Mutations in a minibinder against a Bacillaceae phosphatase domain

The target is a phosphotyrosine protein phosphatase I domain-containing protein from Bacillaceae.

Target sequence: MTQNEIYFLSPSHQRSLMAEGWAQIMNVSGWKFDSGGWSDTETSPFSIEAMKELCIDISEKQKKRADAKKLEEASVIIAIHDFEEDFDFEIPSHCQNKVVHWNLPNPQKRAKTPIEEWVFYQELCDSLALKVKSLKDVLNTMT

Starting binder: SEEMRAEAQDFGRRFKKRIPLQRMLFREFLGGIYSPEEVERRFENNVEERLEQFEEMFLKLYGDPLAYEIFLEAFNA

Structure prediction before any mutation:
Amino acid sequence: MTQNEIYFLSPSHQRSLMAEGWAQIMNVSGWKFDSGGWSDTETSPFSIEAMKELCIDISEKQKKRADAKKLEEASVIIAIHDFEEDFDFEIPSHCQNKVVHWNLPNPQKRAKTPIEEWVFYQELCDSLALKVKSLKDVLNTMT
Amino acid sequence: SEEMRAEAQDFGRRFKKRIPLQRMLFREFLGGIYSPEEVERRFENNVEERLEQFEEMFLKLYGDPLAYEIFLEAFNA
């Protein structure tokens, strides 16, 4: 049987990479996970640090821009973006029917100090874990 | 300054609020790998490491150990 795939997408390959990190650890039978950046592959060492504290190592993962072929092949695209701060985020119209939007803050745009940015990445990591945990529950009911 | 004090208090309250969530996440994601006792130990070590990082960051940013003291008071409240 063909394995279903969820593609995590965010403006940079950062929040989507964190989400993939959580999803791979949870490992849902019959589902594959991938991720990419829509605009660029900029990253923050704070995102790597936050995930490492929960024993998830994303430092070696390839940072990449989203591939149109992968987006078309995905069963679901999870678009992770800050509804108030991330504006240039346009997914191809033929993919729109399989997009789910997660409103999560962009720490680099919201933080006013380095400490605040560091804290925001810690909180983002928690929020992503909760979102992925909920996703796992939904995916399990589909099998 | 008053901005420093308000910021330090805010971060202390926010970090305290995250503790129950972080404990649950450690249990959920590490419970299949480590014993319950090891999971709790790793969680407690993580909290201690975060507190040390806050202390280092406040001292580096503000140059004043008072910020961390205010943070810690709010965290322990």
């Amino acid at each position: 049987m063909t394995q279903n795939e969820i593609y995590f997408l965010s403006p940079s390959h950062q929040r989507s990479l964190m989400a993939e990190g959580w999803a791979q650890i949870m490992n849902v039978s019959g589902w594959k996970f991938d991720s990419g950046g829509w605009s660029d592959t900029e990253t923050s060492p704070f995102s790597i640090e936050a995930m490492k504290e929960l024993c998830i190592d994303i430092s070696e993962k390839q940072k990449k821009r989203a591939d149109a072929k992968k987006l078309e092949e995905a069963s679901v695209i999870i678009a992770i973006h800050d509804f108030e701060e991330d504006f240039d985020f346009e997914i191809p119209s033929h993919c729109q029917n399989k997009v789910v939007h997660w409103n999560l803050p962009n720490p680099q745009k919201r933080a006013k100090t380095p400490i605040e940015e560091w804290v925001f990445y810690q909180e983002l990591c928690d929020s992503l874990a909760l979102k992925v945990k909920s996703l796992k529950d939904v995916l399990n009911t589909m099998t | 300054s008053e901005e420093m004090r308000a910021e330090a208090q805010d971060f202390g309250r926010r970090f305290k609020k995250r503790i129950p969530l972080q404990r649950m996440l450690f249990r959920e994601f590490l419970g299949g790998i480590y014993s319950p006792e090891e999971v709790e130990r790793r969680f407690e070590n993580n909290v201690e490491e975060r507190l040390e990082q806050f202390e280092e960051m406040f001292l580096k940013l503000y140059g004043d150990p008072l910020a961390y003291e205010i943070f810690l008071e709010a965290f322990n409240a």

All structures and outcomes here are computed, not measured: each effect reflects how a structure prediction model rates the interface.

What happens when the starting binder receives L25Q in its first helix and N46W in its second?

Prediction: Affinity is predicted to be much lower. Binder Leu25 originally rests against target Asp126 and Ala129, while binder Asn46 only grazes target Glu53. The mutant cannot be placed reliably on the target, so either the added polarity at 25 or the added bulk at 46 could be responsible. The start remains the running best.

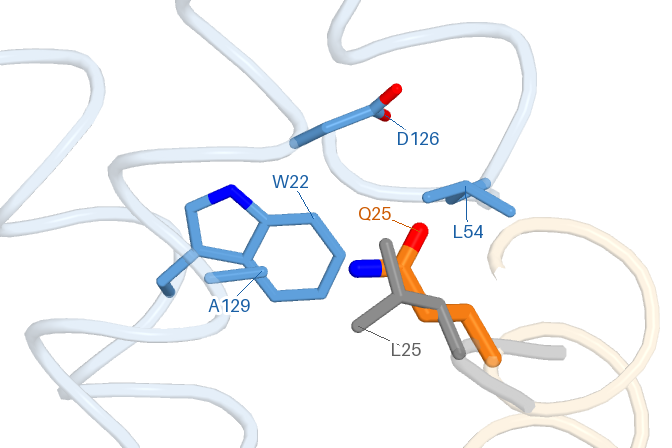
L25Q near target Trp22, Leu54, Asp126 and Ala129, with the old side chain gray, the new one orange and target residues blue. In every panel, a dashed line is a polar contact in that particular model; the text follows the consensus of the predictions, so the two can differ.

How does the binder fare with R50N and F58R, both in the second helix?

Prediction: This mutant has lower predicted affinity and is set aside. Binder Arg50 forms a salt bridge with target Glu53 and lies against target Trp118; the shorter, neutral asparagine offers only a hydrogen bond to Glu53. Binder Arg58 still meets target Ile115, but brings a charge to a nonpolar neighbor. Either change could be costly.

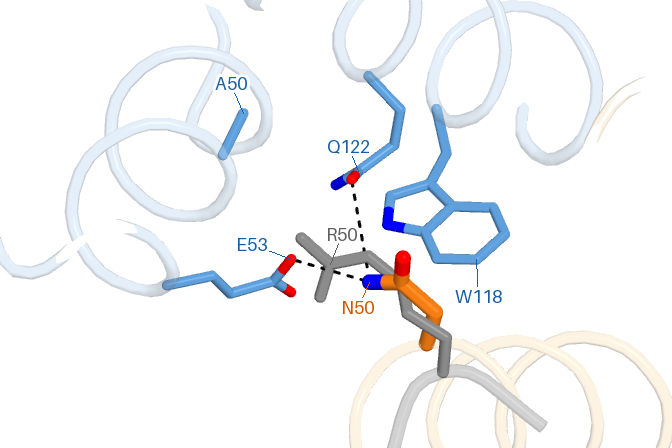
R50N with target Glu53, Trp118 and Gln122.

What if each of these helices trades a charged residue for tyrosine, through R18Y and E49Y?

Prediction: Predicted affinity is far lower, and no dependable bound structure emerges. Binder Arg18 had paired with target Asp126, leaned on target Gln122 and Glu123, and hydrogen bonded to the Gln122 backbone. Binder Glu49 had no consistent partner. That casts suspicion on position 18 without proving it, and neither mutation is kept.

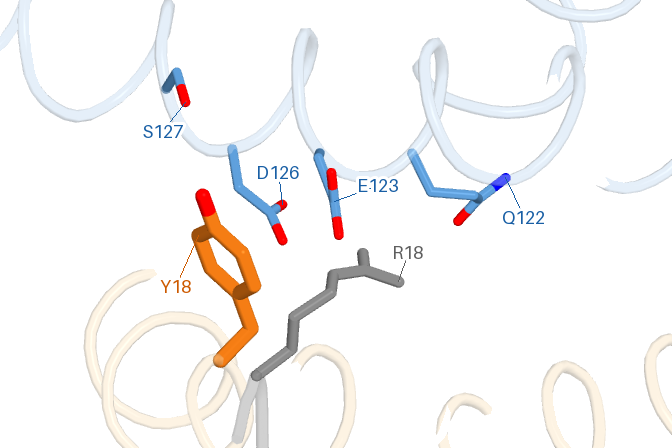
R18Y with target Gln122, Glu123 and Asp126.

What does M57R, in the second helix, do on its own?

Prediction: It gives much higher predicted affinity and becomes the running best. Like the methionine, binder Arg57 lies against target Ile115 and Trp118, and in this model it adds a salt bridge to target Glu49. Arginine plausibly suits the spot because its hydrocarbon stem covers nonpolar surface while its positive tip complements a nearby acid.

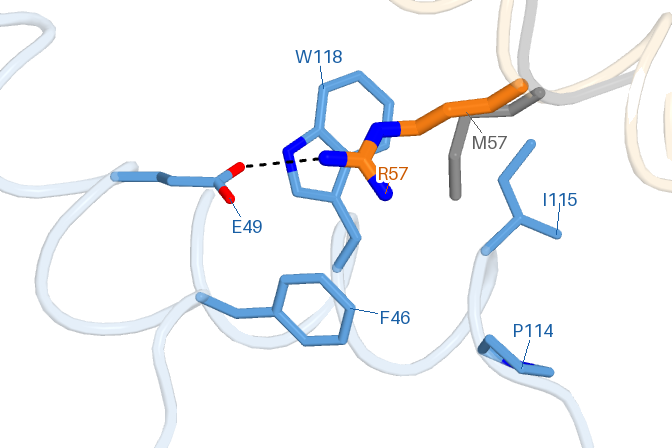
M57R with target Glu49, Ile115 and Trp118.

With binder Arg57 in place, what follows from F29Y in the first helix and R50K in the second?

Prediction: Predicted affinity is higher, and both mutations are carried forward. Binder Tyr29 keeps the phenylalanine's contacts with target Trp22 and Met26, though not with target Ile25. Binder Lys50 preserves the salt bridge to target Glu53, the hydrogen bond to target Gln122 and the contact with target Trp118. Elsewhere, binder Glu28 gains a salt bridge to target Lys133. Both swaps conserve the local chemistry, and neither can be credited alone.

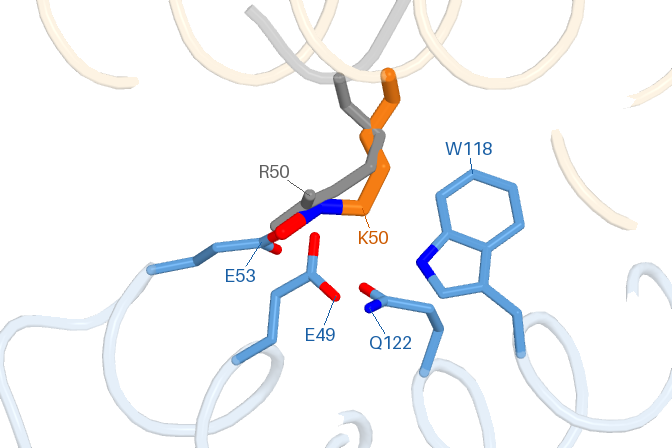
R50K with target Glu49, Glu53, Trp118 and Gln122.

Does shortening a first-helix amide with Q22N matter?

Prediction: Predicted affinity is about the same, so the running best keeps Gln22. Both side chains hydrogen bond to target Asp126, which evidently stays within reach with one carbon fewer.

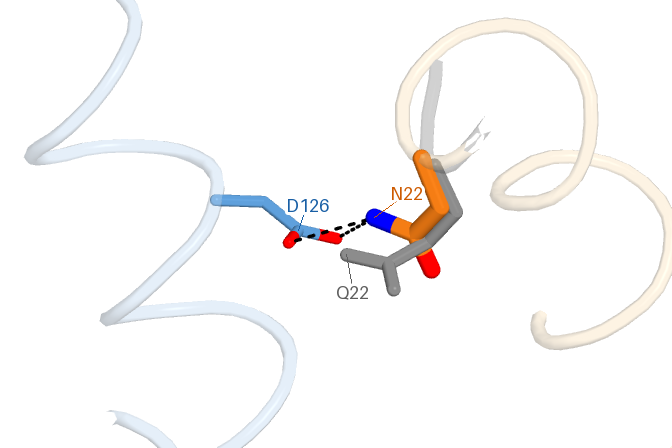
Q22N beside target Asp126.

What about R57K, which exchanges one positive side chain for another?

Prediction: There is little change in predicted affinity, and binder Arg57 stays. Lysine covers target Ile115 and Trp118 just as arginine does. Neither shows a salt bridge to target Glu49 in these models, so a long, positive side chain may matter more than one particular ion pair.

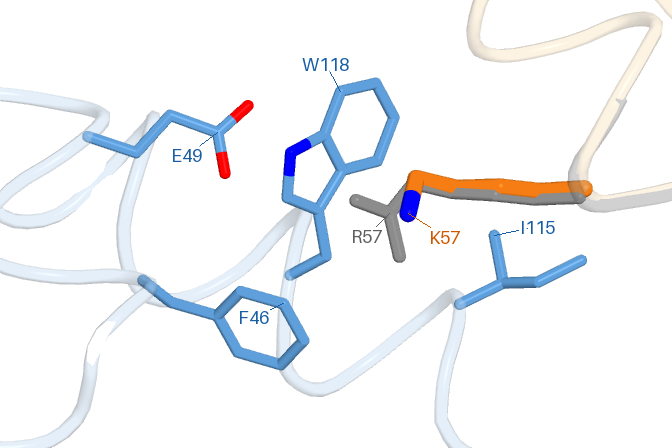
R57K with target Phe46, Glu49, Ile115 and Trp118.

Suppose the first helix loses one arginine and gains another, through R14V and Q22R. Which way does the mutant go?

Prediction: Its predicted affinity is lower, and it is dropped. Binder Arg14 had a salt bridge with target Glu123, which valine hardly reaches. Binder Arg22 replaces a hydrogen bond to target Asp126 with salt bridges to both Asp126 and target Glu53, while binder Glu7 ends up near the like-charged target Glu116. New salt bridges do not guarantee a net gain, though the cost cannot be assigned to either mutation.

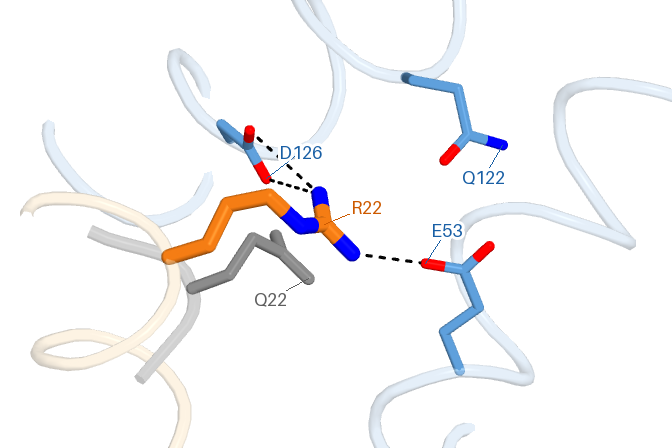
Q22R with target Glu53, Gln122 and Asp126.

What is the effect of pairing R18Q with F58L?

Prediction: Predicted affinity is essentially unchanged, as is the running best. Binder Gln18 hydrogen bonds to target Asp126 in place of the arginine's salt bridge, and binder Leu58 takes over the phenylalanine's contact with target Ile115. Unless the two effects cancel, position 18 can apparently manage with a flexible polar residue that has no charge.

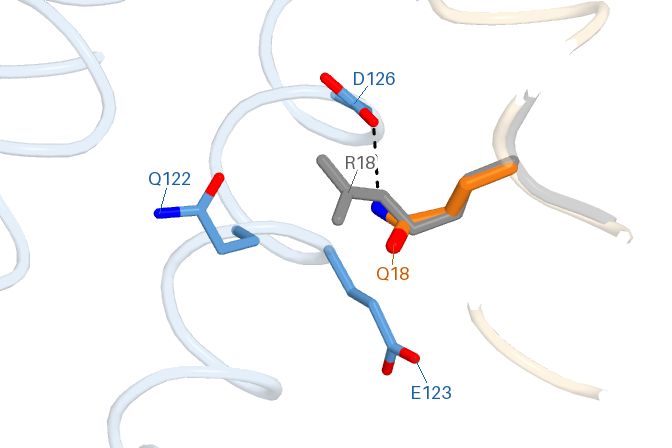
R18Q with target Gln122, Glu123 and Asp126.

How do L25A and E28K, about a turn apart on the first helix, affect the design?

Prediction: They leave predicted affinity far lower and are discarded. Binder Leu25 sits against target Leu54 and Ala129, whereas alanine only brushes Leu54. Binder Lys28 turns a salt bridge with target Lys133 into a meeting of positive charges, and binder Leu21 and Gln22 lose contact with target Asp126. Poorer packing and repulsion may both contribute.

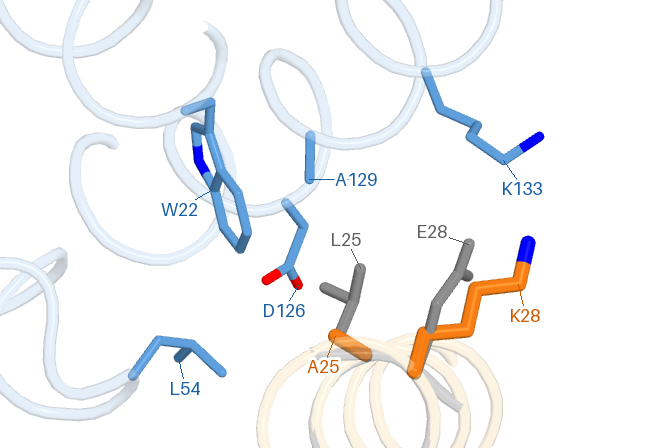
L25A and E28K with target Trp22, Leu54, Ala129 and Lys133.

What does an aromatic ring do at binder position 22, as Q22Y?

Prediction: The tyrosine mutant has lower predicted affinity, so glutamine remains. The side chain's hydrogen bond switches from target Asp126 to target Glu53, and binder Lys50 loses its contact with target Trp118. One reading is that the bulky ring disturbs the arrangement around Glu53, the lysine's partner.

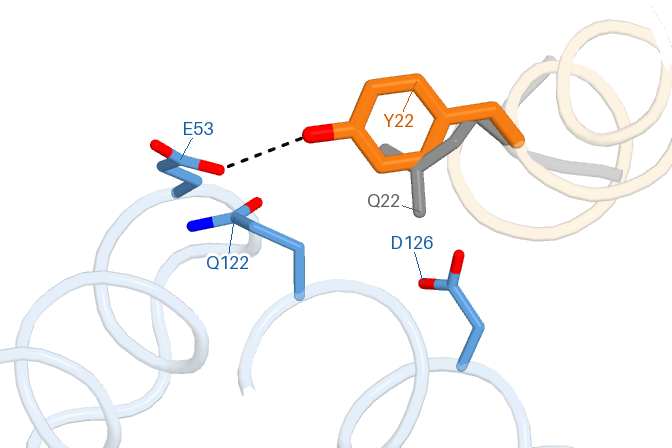
Q22Y with target Glu53, Gln122 and Asp126.

What if two first-helix side chains become smaller, with F11L and L21T?

Prediction: Predicted affinity comes out higher, making this mutant the running best. Binder Leu11 retains target Ile115 and Val119 but sheds the phenylalanine's contact with target Glu116. Binder Thr21 touches target Asp126 and Leu130, as leucine did, and binder Arg18 gains a hydrogen bond to target Gln122 while binder Lys50 loses one. Less nonpolar bulk beside the target's acids may help, but the two mutations are not tested separately.

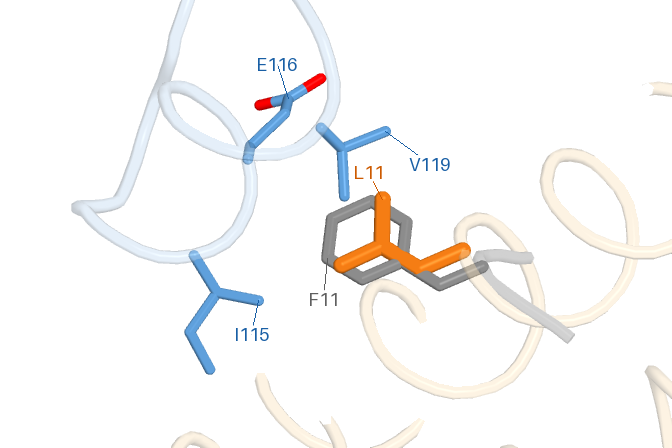
F11L with target Ile115, Glu116 and Val119.

How does this design respond to the neighboring mutations R57H and F58N?

Prediction: Much lower predicted affinity rules the pair out. Binder His57 keeps target Trp118, touches target Phe46 and hydrogen bonds to target Glu49, but gives up target Ile115, which binder Asn58 also scarcely reaches. Uncovering that isoleucine could explain the drop, as could replacing a positive residue with a mostly neutral one.

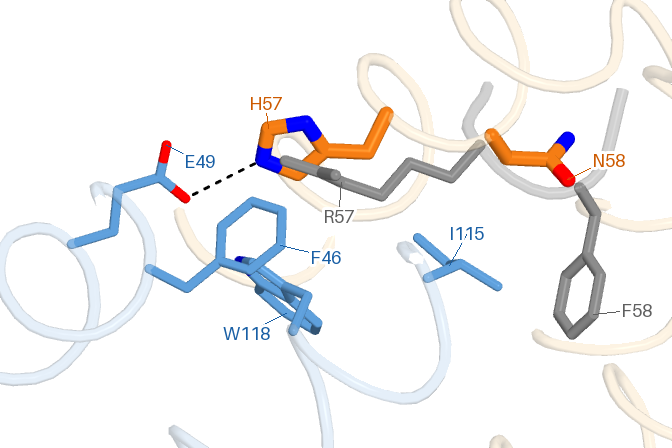
R57H and F58N with target Phe46, Glu49, Ile115 and Trp118.

And what does F58L do by itself?

Prediction: Predicted affinity holds about level, and binder Phe58 is retained. Both residues rest on target Ile115, suggesting that a nonpolar side chain serves here whether or not it is aromatic.

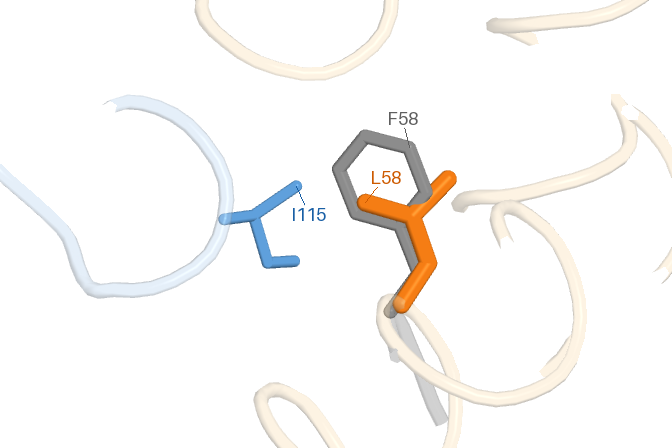
F58L beside target Ile115.

What happens with leucine one position earlier, as R57L?

Prediction: Here predicted affinity is far lower, and the arginine stays. Binder Leu57 meets the same target residues, Ile115 and Trp118, so the contacts do not explain the loss. Since arginine and lysine perform alike while methionine and leucine trail far behind, the likely inference is that positive charge matters near target Glu49.

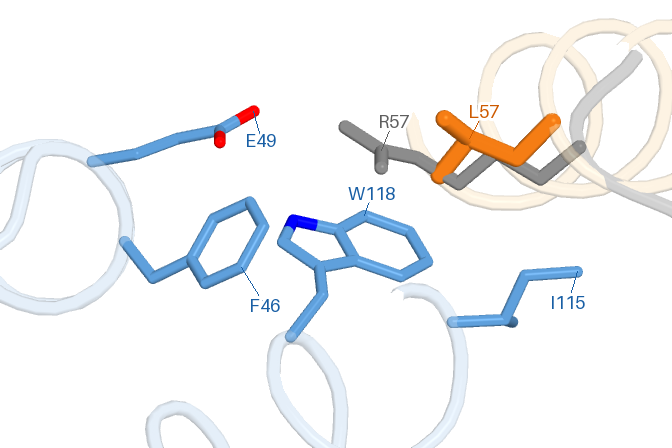
R57L with target Phe46, Glu49, Ile115 and Trp118.

What comes of making binder position 22 nonpolar with Q22M?

Prediction: The mutant is roughly equal in predicted affinity and is not adopted. Methionine loses the hydrogen bond to target Asp126 and only skims that residue, while binder Leu25 picks up a contact with it. The hydrogen bond therefore looks dispensable, and its loss alone is unlikely to explain the tyrosine result.

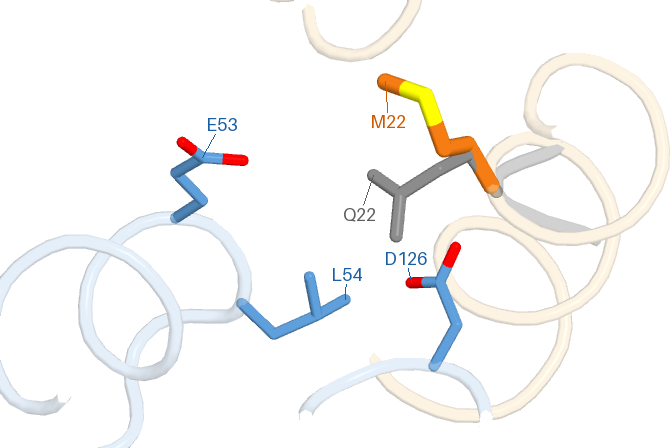
Q22M with target Glu53, Leu54 and Asp126.

Where does E7M, early in the first helix, lead when combined with F58L?

Prediction: Predicted affinity stays about where it was, and neither mutation is kept. Binder Glu7 hydrogen bonds to target Thr113 but sits near the negative target Glu116. Methionine gives up the bond, removes that repulsion and lies against Glu116, perhaps an even trade. Binder Leu58 again maintains the contact with target Ile115.

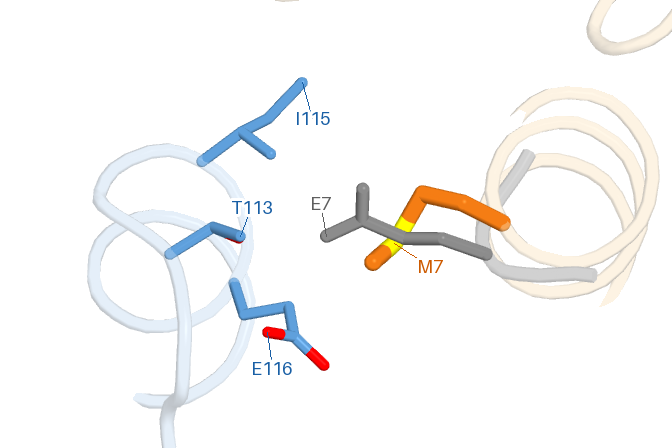
E7M with target Thr113, Ile115 and Glu116.

The best design overall carries F11L, L21T, F29Y, R50K and M57R. Its interface is modelled with confidence, and its predicted affinity is much higher than that of the start.

Final binder: SEEMRAEAQDLGRRFKKRIPTQRMLFREYLGGIYSPEEVERRFENNVEEKLEQFEERFLKLYGDPLAYEIFLEAFNA

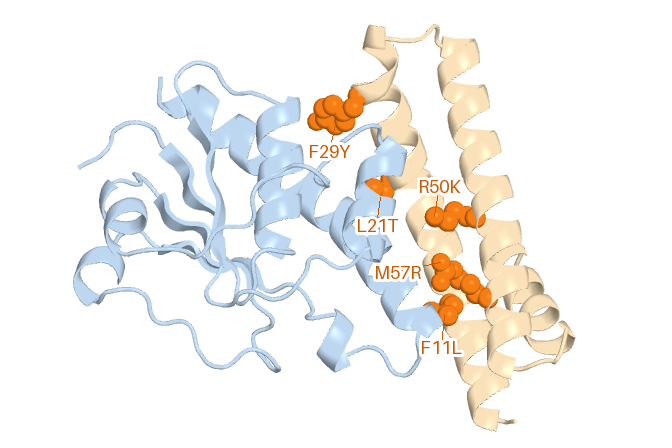
The final complex, with the target pale blue, the binder pale orange and side chains that differ from the start as orange spheres.

What, then, does this target want from a binder? The predictions most clearly favor a long, positive side chain, arginine or lysine, at binder position 57, across target Ile115 and Trp118. Nonpolar residues at binder positions 11, 54, 58 and 61 surround that isoleucine, with leucine as suitable as phenylalanine at 58. On a second patch, the favored design sets leucine at 25 and an aromatic ring at 29 against target Trp22, Met26 and Ala129.

Around these patches, the predictions favor complementary polar groups, although the evidence comes from paired mutations: positive binder residues at 14 and 50 for target Glu123 and Glu53, arginine or glutamine at 18 for target Asp126, and an acid at 28 for target Lys133. Threonine fits binder position 21, and 22 accepts glutamine, asparagine or methionine. The predictions argue against an uncharged residue at 57 and tyrosine at 22 and, less certainly, against tyrosine at 18, small or polar residues at 25, lysine at 28, and polar or charged residues at 58.